Substitutions in a nanobody against 5-carboxymethyl-2-hydroxymuconate isomerase

A tyrosine on one helix was the most distinctive residue of the site on the target, 5-carboxymethyl-2-hydroxymuconate isomerase from Pseudoalteromonas. The binder was a nanobody (VHH), numbered here sequentially along its chain.

Target sequence: MSEMHLLDVLHEAAASTQLFDPTTIKSRAMAFKHFKLGNNKCGFVHVQAHIIEGRTVEQKQYLSDTLLQQLETHLPGHYQLSIHIYDLMPQIYRKN

Starting nanobody: EVQLVESGGGLVQAGGSLRLSCVASGIISSNSLMAWYRQPPGNERDWVATIIKKYIIYADSVKGRFTVSRDNAKNTLYLQMNSLEPEDTATYYCWDLANRIWGQGTLVTVSS

In silico complex, binder last:
Amino acid sequence: MSEMHLLDVLHEAAASTQLFDPTTIKSRAMAFKHFKLGNNKCGFVHVQAHIIEGRTVEQKQYLSDTLLQQLETHLPGHYQLSIHIYDLMPQIYRKN
Amino acid sequence: EVQLVESGGGLVQAGGSLRLSCVASGIISSNSLMAWYRQPPGNERDWVATIIKKYIIYADSVKGRFTVSRDNAKNTLYLQMNSLEPEDTATYYCWDLANRIWGQGTLVTVSS
Repeated sequence: MSEMHLLDVLHEAAASTQLFDPTTIKSRAMAFKHFKLGNNKCGFVHVQAHIIEGRTVEQKQYLSDTLLQQLETHLPGHYQLSIHIYDLMPQIYRKN
Repeated sequence: EVQLVESGGGLVQAGGSLRLSCVASGIISSNSLMAWYRQPPGNERDWVATIIKKYIIYADSVKGRFTVSRDNAKNTLYLQMNSLEPEDTATYYCWDLANRIWGQGTLVTVSS
């Protein structure tokens, strides 16, 4: 699985949740050359989703479960997978 | 290759009910996101409902009238439509996120 294909899959999964205007979603990936895990898995993928605050905990759980399911579908089962949702404060968020 | 085929559409009187089926011809994960959309004549395709794992969410216009369910043994997604109204007239499509595929659609016409 290429990083670009995985990124495309996660991008579409986020859009499919109906929580966002799809035109506002921005996705990127970074691979780390050096890492260490406390278990015997061969690697890990961690997804951080930064969203404007105001969604409920249930909506955030729905988002994180949707993203995790897509990772599980498209990645080998020997990767450690995790998702975390972060609220952005609108008072200090700026974009063009 | 996975294909989705919708069925169960037809002509129904306002206030009536229909059940749509979406049958997958390949393996669909029971945990994968699937959705129903509809396209009214001459209009854009609108989201209707989504199911993933235990989560089921509905568009406001159909809450309380439509119910999504899934039969994993039959590889089938259902849309139960009750209390149908003329504005529900549309071609209904199912969609599978994992394979990023659409069905061919099934036409629902609700007459006054």

All structures and binding changes described here were predicted by computation, and none was observed experimentally.

The tyrosine, target Y62, initially lay against binder I52, Y55 and I57 in CDR2. Along the same helix, binder Y55 hydrogen-bonded to target D65, and N31 in CDR1 rested on target Q69. In CDR3, binder W95 and L97 covered E12 and S16 on another target helix, and R100 formed a salt bridge with E12. Framework residues Y37 and W47 met Q18 in a target loop. Each trial modified the best design so far, called the parent.

Trial 1. Here I57->R in CDR2 raised predicted binding. The isoleucine had packed against target Y62. Arginine preserved that contact and added hydrogen bonds to the backbone of target T17 and Q18, where a helix gives way to a loop. Its long stem and polar tip probably suited an aromatic ring lying near exposed backbone. Elsewhere, binder L33 gained packing on target T66, binder T50 on Y62, and binder W95 a hydrogen bond to S16. This variant became the parent.

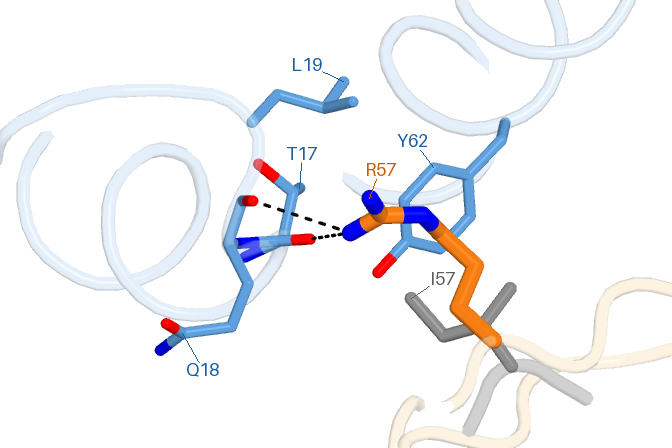
I57->R beside target T17, Q18, L19 and Y62, with the old side chain gray, the new one orange and target residues blue. In every panel, a dashed line is a polar contact in that particular model; the text follows the consensus of the predictions, so the two can differ.

Trial 2. The variant combining S29->Q and L33->G in CDR1 with I52->V and R57->F in CDR2 showed a large drop in predicted affinity. It could not be placed reliably on the target. In the parent, binder S29 only grazed target Q69, but L33 packed on S16 and T66, and I52 on Y62 and T66. Glycine and valine would shrink that nonpolar surface, and phenylalanine could not supply the hydrogen bonds of R57. No single cause could be identified, and the parent was retained.

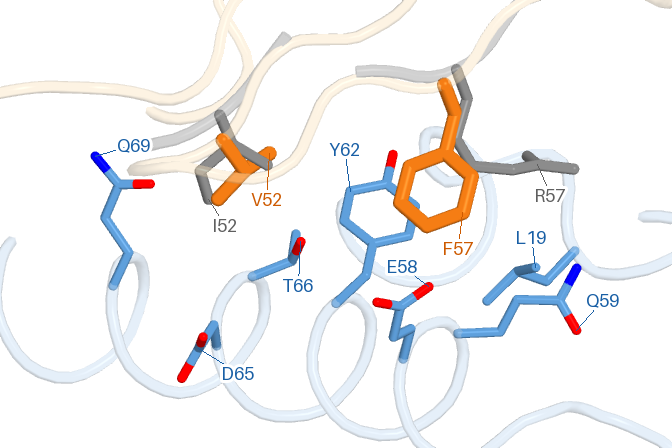
R57->F and I52->V near target L19, Y62, D65, T66 and Q69.

Trial 3. Predicted binding by the L33->G and Y55->F variant trailed far behind that of the parent. No dependable complex emerged. Binder Y55 had lain across target E58, Q61, Y62 and D65, with a hydrogen bond to D65. Phenylalanine kept the ring without its hydroxyl, while glycine removed the leucine that touched target S16 and T66. Either loss could have mattered, and neither substitution was kept.

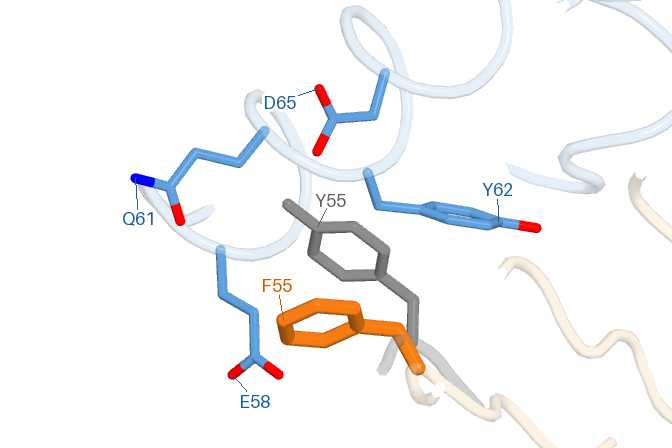
Y55->F laid onto the parent's pose, with target E58, Q61, Y62 and D65.

Trial 4. Here S32->G in CDR1 lowered predicted binding. Serine and glycine both made only glancing contact with target Q69. Binder N31 lost its packing on Q69, while binder K53 gained packing and a salt bridge with target D65. Glycine may have loosened the loop, but these mixed changes did not clearly explain the decline. The parent stood.

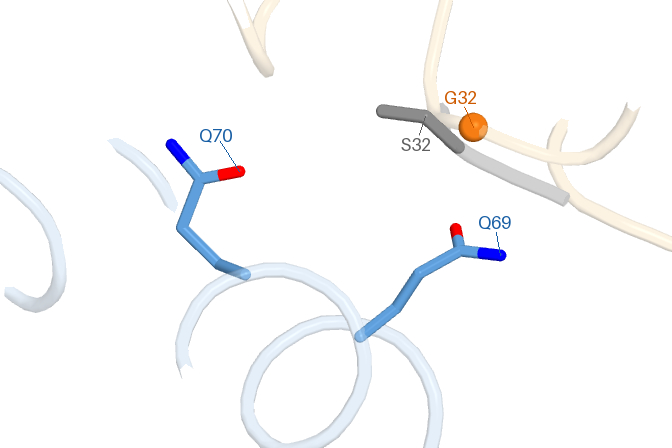
S32->G next to target Q69 and Q70.

Trial 5. Together, K53->Y in CDR2 and L97->H in CDR3 were strongly affinity-reducing in the model. The binding arrangement became uncertain. Binder K53 had only brushed target D65 and Q69, whereas L97 packed on E12, A13, S16 and Q70, bridging both helices, and hydrogen-bonded to Q70 through its backbone. Polar histidine may have fitted this space poorly, and tyrosine removed a positive charge near an aspartate. The effects could not be separated, and both were discarded.

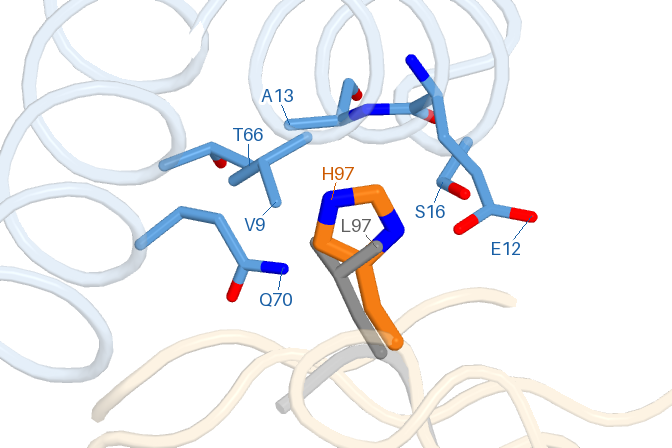
L97->H laid onto the parent's pose, among target E12, A13, S16, T66 and Q70.

Trial 6. Computed binding by the Y55->H variant fell far below that of the parent. This substitution alone left the binder without a trustworthy pose. Histidine is aromatic and can form hydrogen bonds, but it is shorter than tyrosine. It probably could not both cover the target surface from E58 to Y62 and reach D65. Tyrosine was retained.

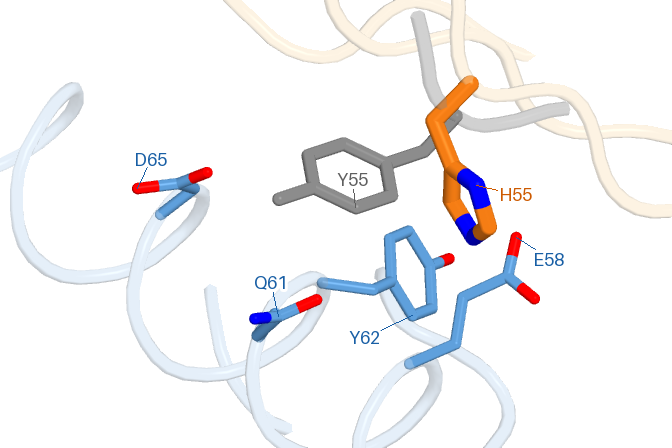
Y55->H laid onto the parent's pose, facing target E58, Q61, Y62 and D65.

Trial 7. Here S29->Y in CDR1 kept predicted binding about steady. Serine had scarcely reached target Q69, and the larger tyrosine packed on T73, a turn further along the helix. Binder L33 meanwhile lost its contact with target T66, which may have offset the gain. The parent was unchanged.

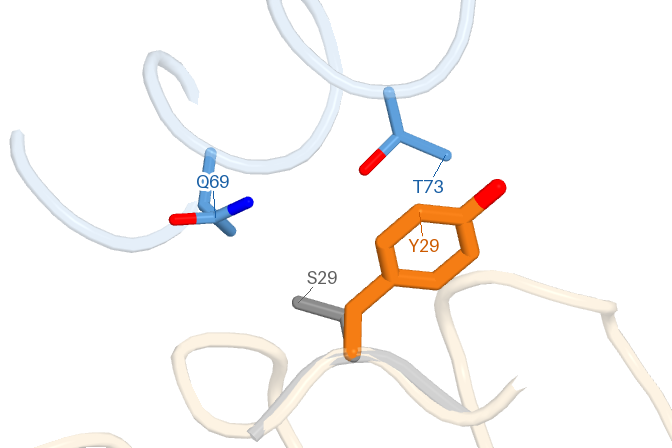
S29->Y near target Q69 and T73.

Trial 8. The CDR2 pair I52->F and K53->R enhanced predicted affinity. Isoleucine had packed on target Y62 and T66, and phenylalanine extended that coverage to D65 and Q69. Where lysine had made only marginal contact, arginine formed a salt bridge with target D65 and a hydrogen bond to Q69. A flat ring and a broad, charged guanidinium group plausibly complemented this helix face, although their contributions were not separated. Binder R57 also gained packing on target Q18, while L33 lost T66 and T50 lost Y62. Both substitutions were carried forward.

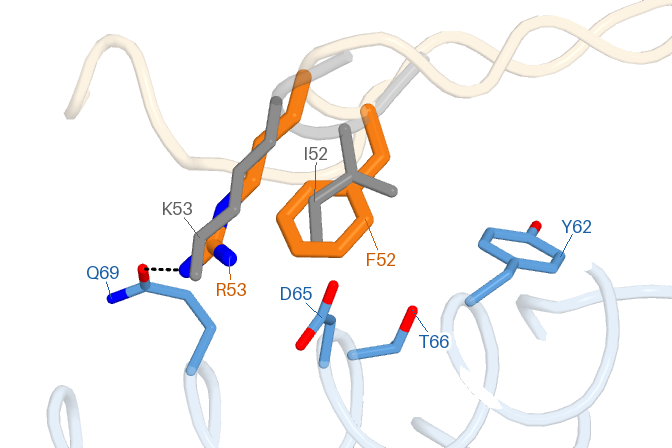
I52->F and K53->R against target Y62, D65, T66 and Q69.

Trial 9. Predicted binding by the variant carrying N31->L, L33->I, F52->Y and W95->P was far weaker than the parent's. Its position on the target was unresolved. Previously, binder N31 had packed on target Q69, L33 on S16, and F52 along the Y62 helix, while W95 packed on E12 and hydrogen-bonded to S16. Proline removed the indole and constrained the backbone, making it a plausible cause, but the accompanying changes in shape and polarity could also have contributed. None was adopted.

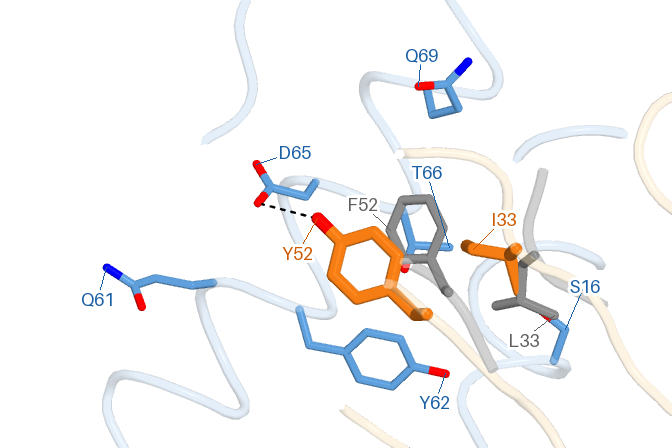
F52->Y and L33->I with target S16, Y62, D65, T66 and Q69.

Trial 10. Here L33->V, F52->Y, Y55->L and A98->K sharply lowered predicted binding. No credible complex was obtained. Valine shortened the side chain facing target S16, tyrosine added a hydroxyl to the ring packed near target T66, and leucine could not hydrogen-bond to target D65 as binder Y55 had. Lysine added bulk and charge in CDR3, where the backbone of binder A98 had bonded to target H74. The effects were confounded, and the parent remained.

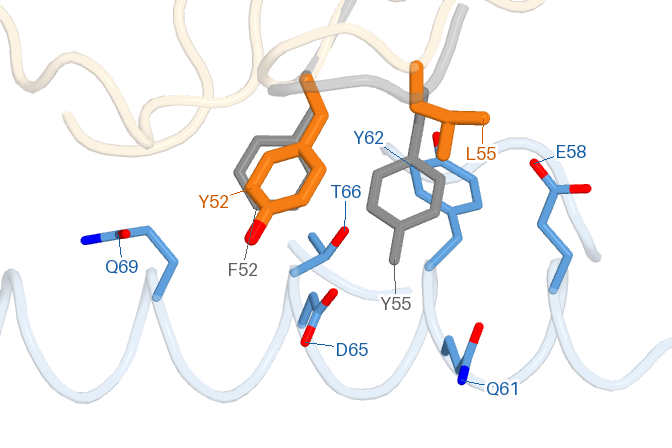
F52->Y and Y55->L laid onto the parent's pose, along target Q61, Y62, D65, T66 and Q69.

Trial 11. The N31->L and Y55->I variant had greatly reduced computed affinity. Its pose was unreliable. Leucine replaced a polar binder residue resting on target Q69, and isoleucine lacked both the ring that covered target Q61 and Y62 and the hydroxyl suited to D65. The result agreed with a need for tyrosine at binder position 55, although N31->L may have shared responsibility. Both were rejected.

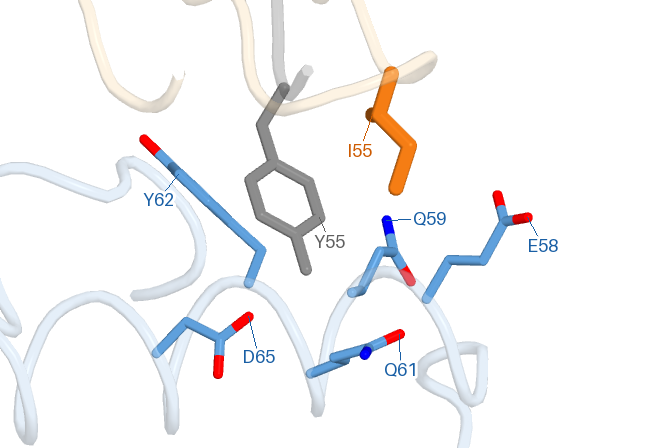
Y55->I beside target E58, Q61, Y62 and D65.

Trial 12. Modelled binding by the F52->W variant lagged far behind that of the parent. The binder no longer adopted a well-defined position. Phenylalanine had fitted against target Y62, D65, T66 and Q69, and the bulkier indole probably exceeded the space available there. Phenylalanine was kept.

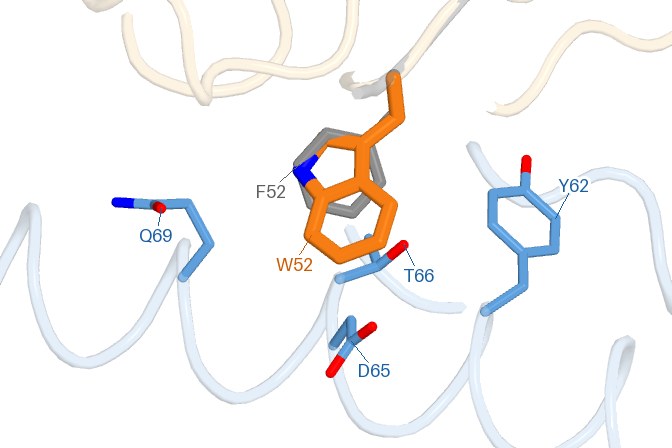
F52->W laid onto the parent's pose, against target Y62, D65, T66 and Q69.

Trial 13. Here T50->S in CDR2 left predicted binding essentially unchanged. Threonine had lightly touched target S16, Q18 and Y62, and serine still skimmed S16 and Y62. Binder R57 lost its hydrogen bond to the target Q18 backbone. The threonine methyl group appeared to contribute little, and the parent was not replaced.

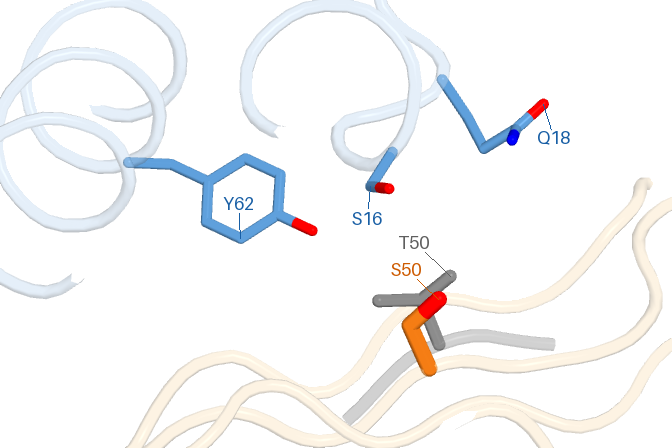
T50->S near target S16, Q18 and Y62.

Trial 14. The combination of T50->I, F52->M, R57->H and L97->I was predicted to reduce affinity severely. It yielded no convincing placement. Isoleucine added bulk at the lightly engaged binder position 50, methionine removed the ring against target Y62, and histidine lacked arginine's reach toward the target T17 and Q18 backbone. At binder position 97, branching moved closer to the main chain, potentially disturbing the fit against target A13 and Q70. The loss could not be assigned to any one substitution, and all were dropped.

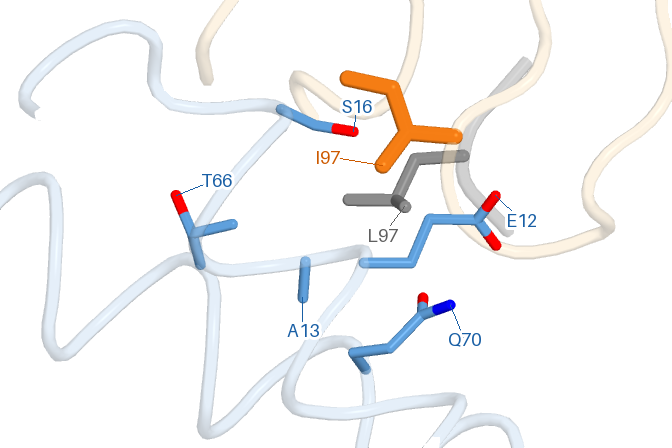
L97->I laid onto the parent's pose, among target E12, A13, S16, T66 and Q70.

Trial 15. Predicted binding by the variant with S29->Y, S32->G, T50->S and N99->S surpassed that of the parent. Binder S29 had made no stable contact, whereas tyrosine packed on target Q69 and hydrogen-bonded to E72. Binder G32 newly grazed Q69, S50 only brushed Y62, and position 99 in CDR3 stayed unengaged. Binder I28 gained packing on target T73, L33 a backbone hydrogen bond to Q69, and W95 packing on S16. Lost were the contacts of binder N31 and R53 with Q69 and of L33 with S16.

Tested singly, S29->Y and T50->S had been neutral and S32->G unfavorable, so the gain probably depended on context. Glycine may have let CDR1 settle differently around the tyrosine, but this was not isolated. All four substitutions entered the new parent.

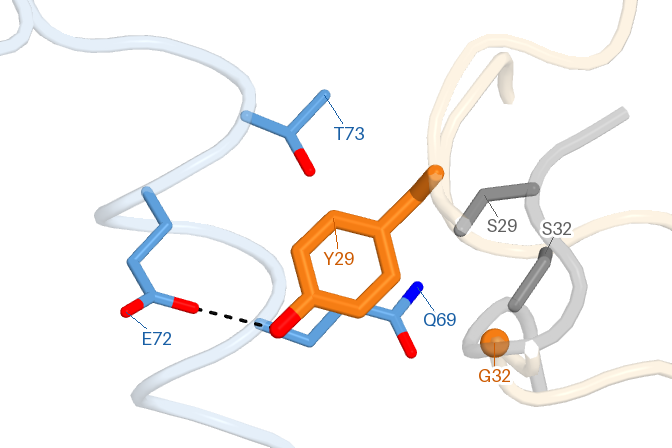
S29->Y and S32->G beside target Q69, E72 and T73.

Trial 16. Here R57->W and W95->K greatly lowered predicted binding. The binder shifted to a different pose. Arginine had packed on target Y62 and bonded to the T17 backbone. Its replacement instead lay on target L19, F20 and D21, with a hydrogen bond to the F20 backbone. Binder W95 had packed on target E12 and S16, but lysine made no lasting contact. Altering anchors on both helices probably undermined the original arrangement, and the parent was retained.

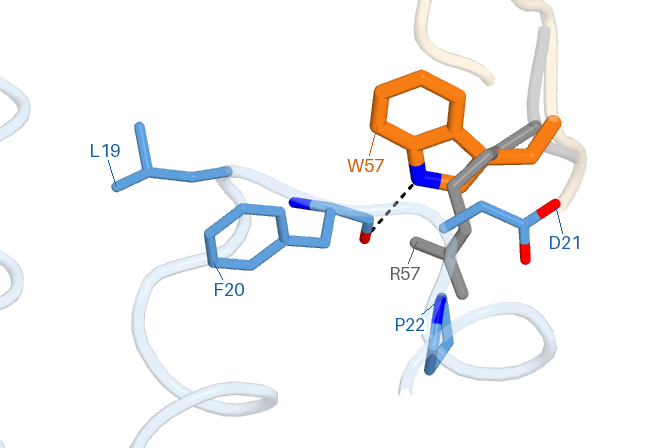
R57->W with the parent laid onto the variant's pose, near target L19, F20, D21 and P22.

The best design came from trial 15 and carried S29->Y, S32->G, T50->S, I52->F, K53->R, I57->R and N99->S. Its interface was modelled with confidence, and its predicted binding was far stronger than that of the starting nanobody.

Final nanobody: EVQLVESGGGLVQAGGSLRLSCVASGIIYSNGLMAWYRQPPGNERDWVASIFRKYIRYADSVKGRFTVSRDNAKNTLYLQMNSLEPEDTATYYCWDLASRIWGQGTLVTVSS

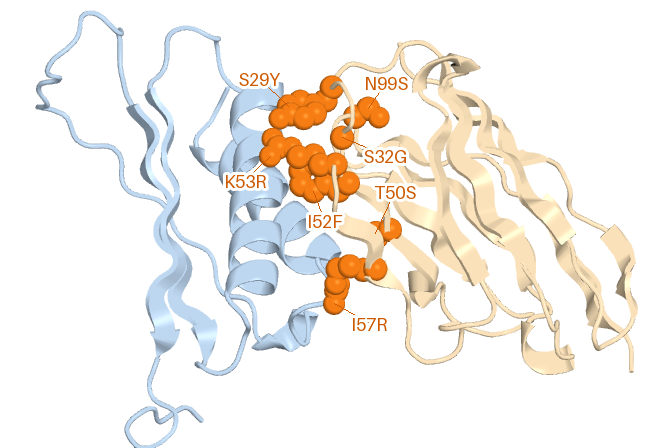
The final complex, with the target pale blue, the binder pale orange and side chains that differ from the start shown as orange spheres.

Overall, the predictions favored aromatic packing along the target's Y62 helix, supported by polar contacts. Binder position 55 called for tyrosine, covering target Q61 and Y62 and bonding to D65. Position 52 suited a phenylalanine-sized ring, paired with arginine at 53 for a salt bridge to D65. Position 57 favored arginine, long enough to pack on Y62 and reach the T17 backbone. Tyrosine at 29 engaged target Q69 and E72, but accompanied a gain only in combination with other substitutions.

The remaining interface relied on retained binder residues: nonpolar L33 against target Y62, W95 over E12 and S16, L97 against A13 and Q70, and positively charged R100 at E12. Framework Y37 and W47 held target Q18. These were never varied alone, so their individual importance was less certain. The predictions argued most directly against histidine at binder position 55, tryptophan at 52 and glycine at 32 on its own, and more broadly against replacing several well-packed residues at once.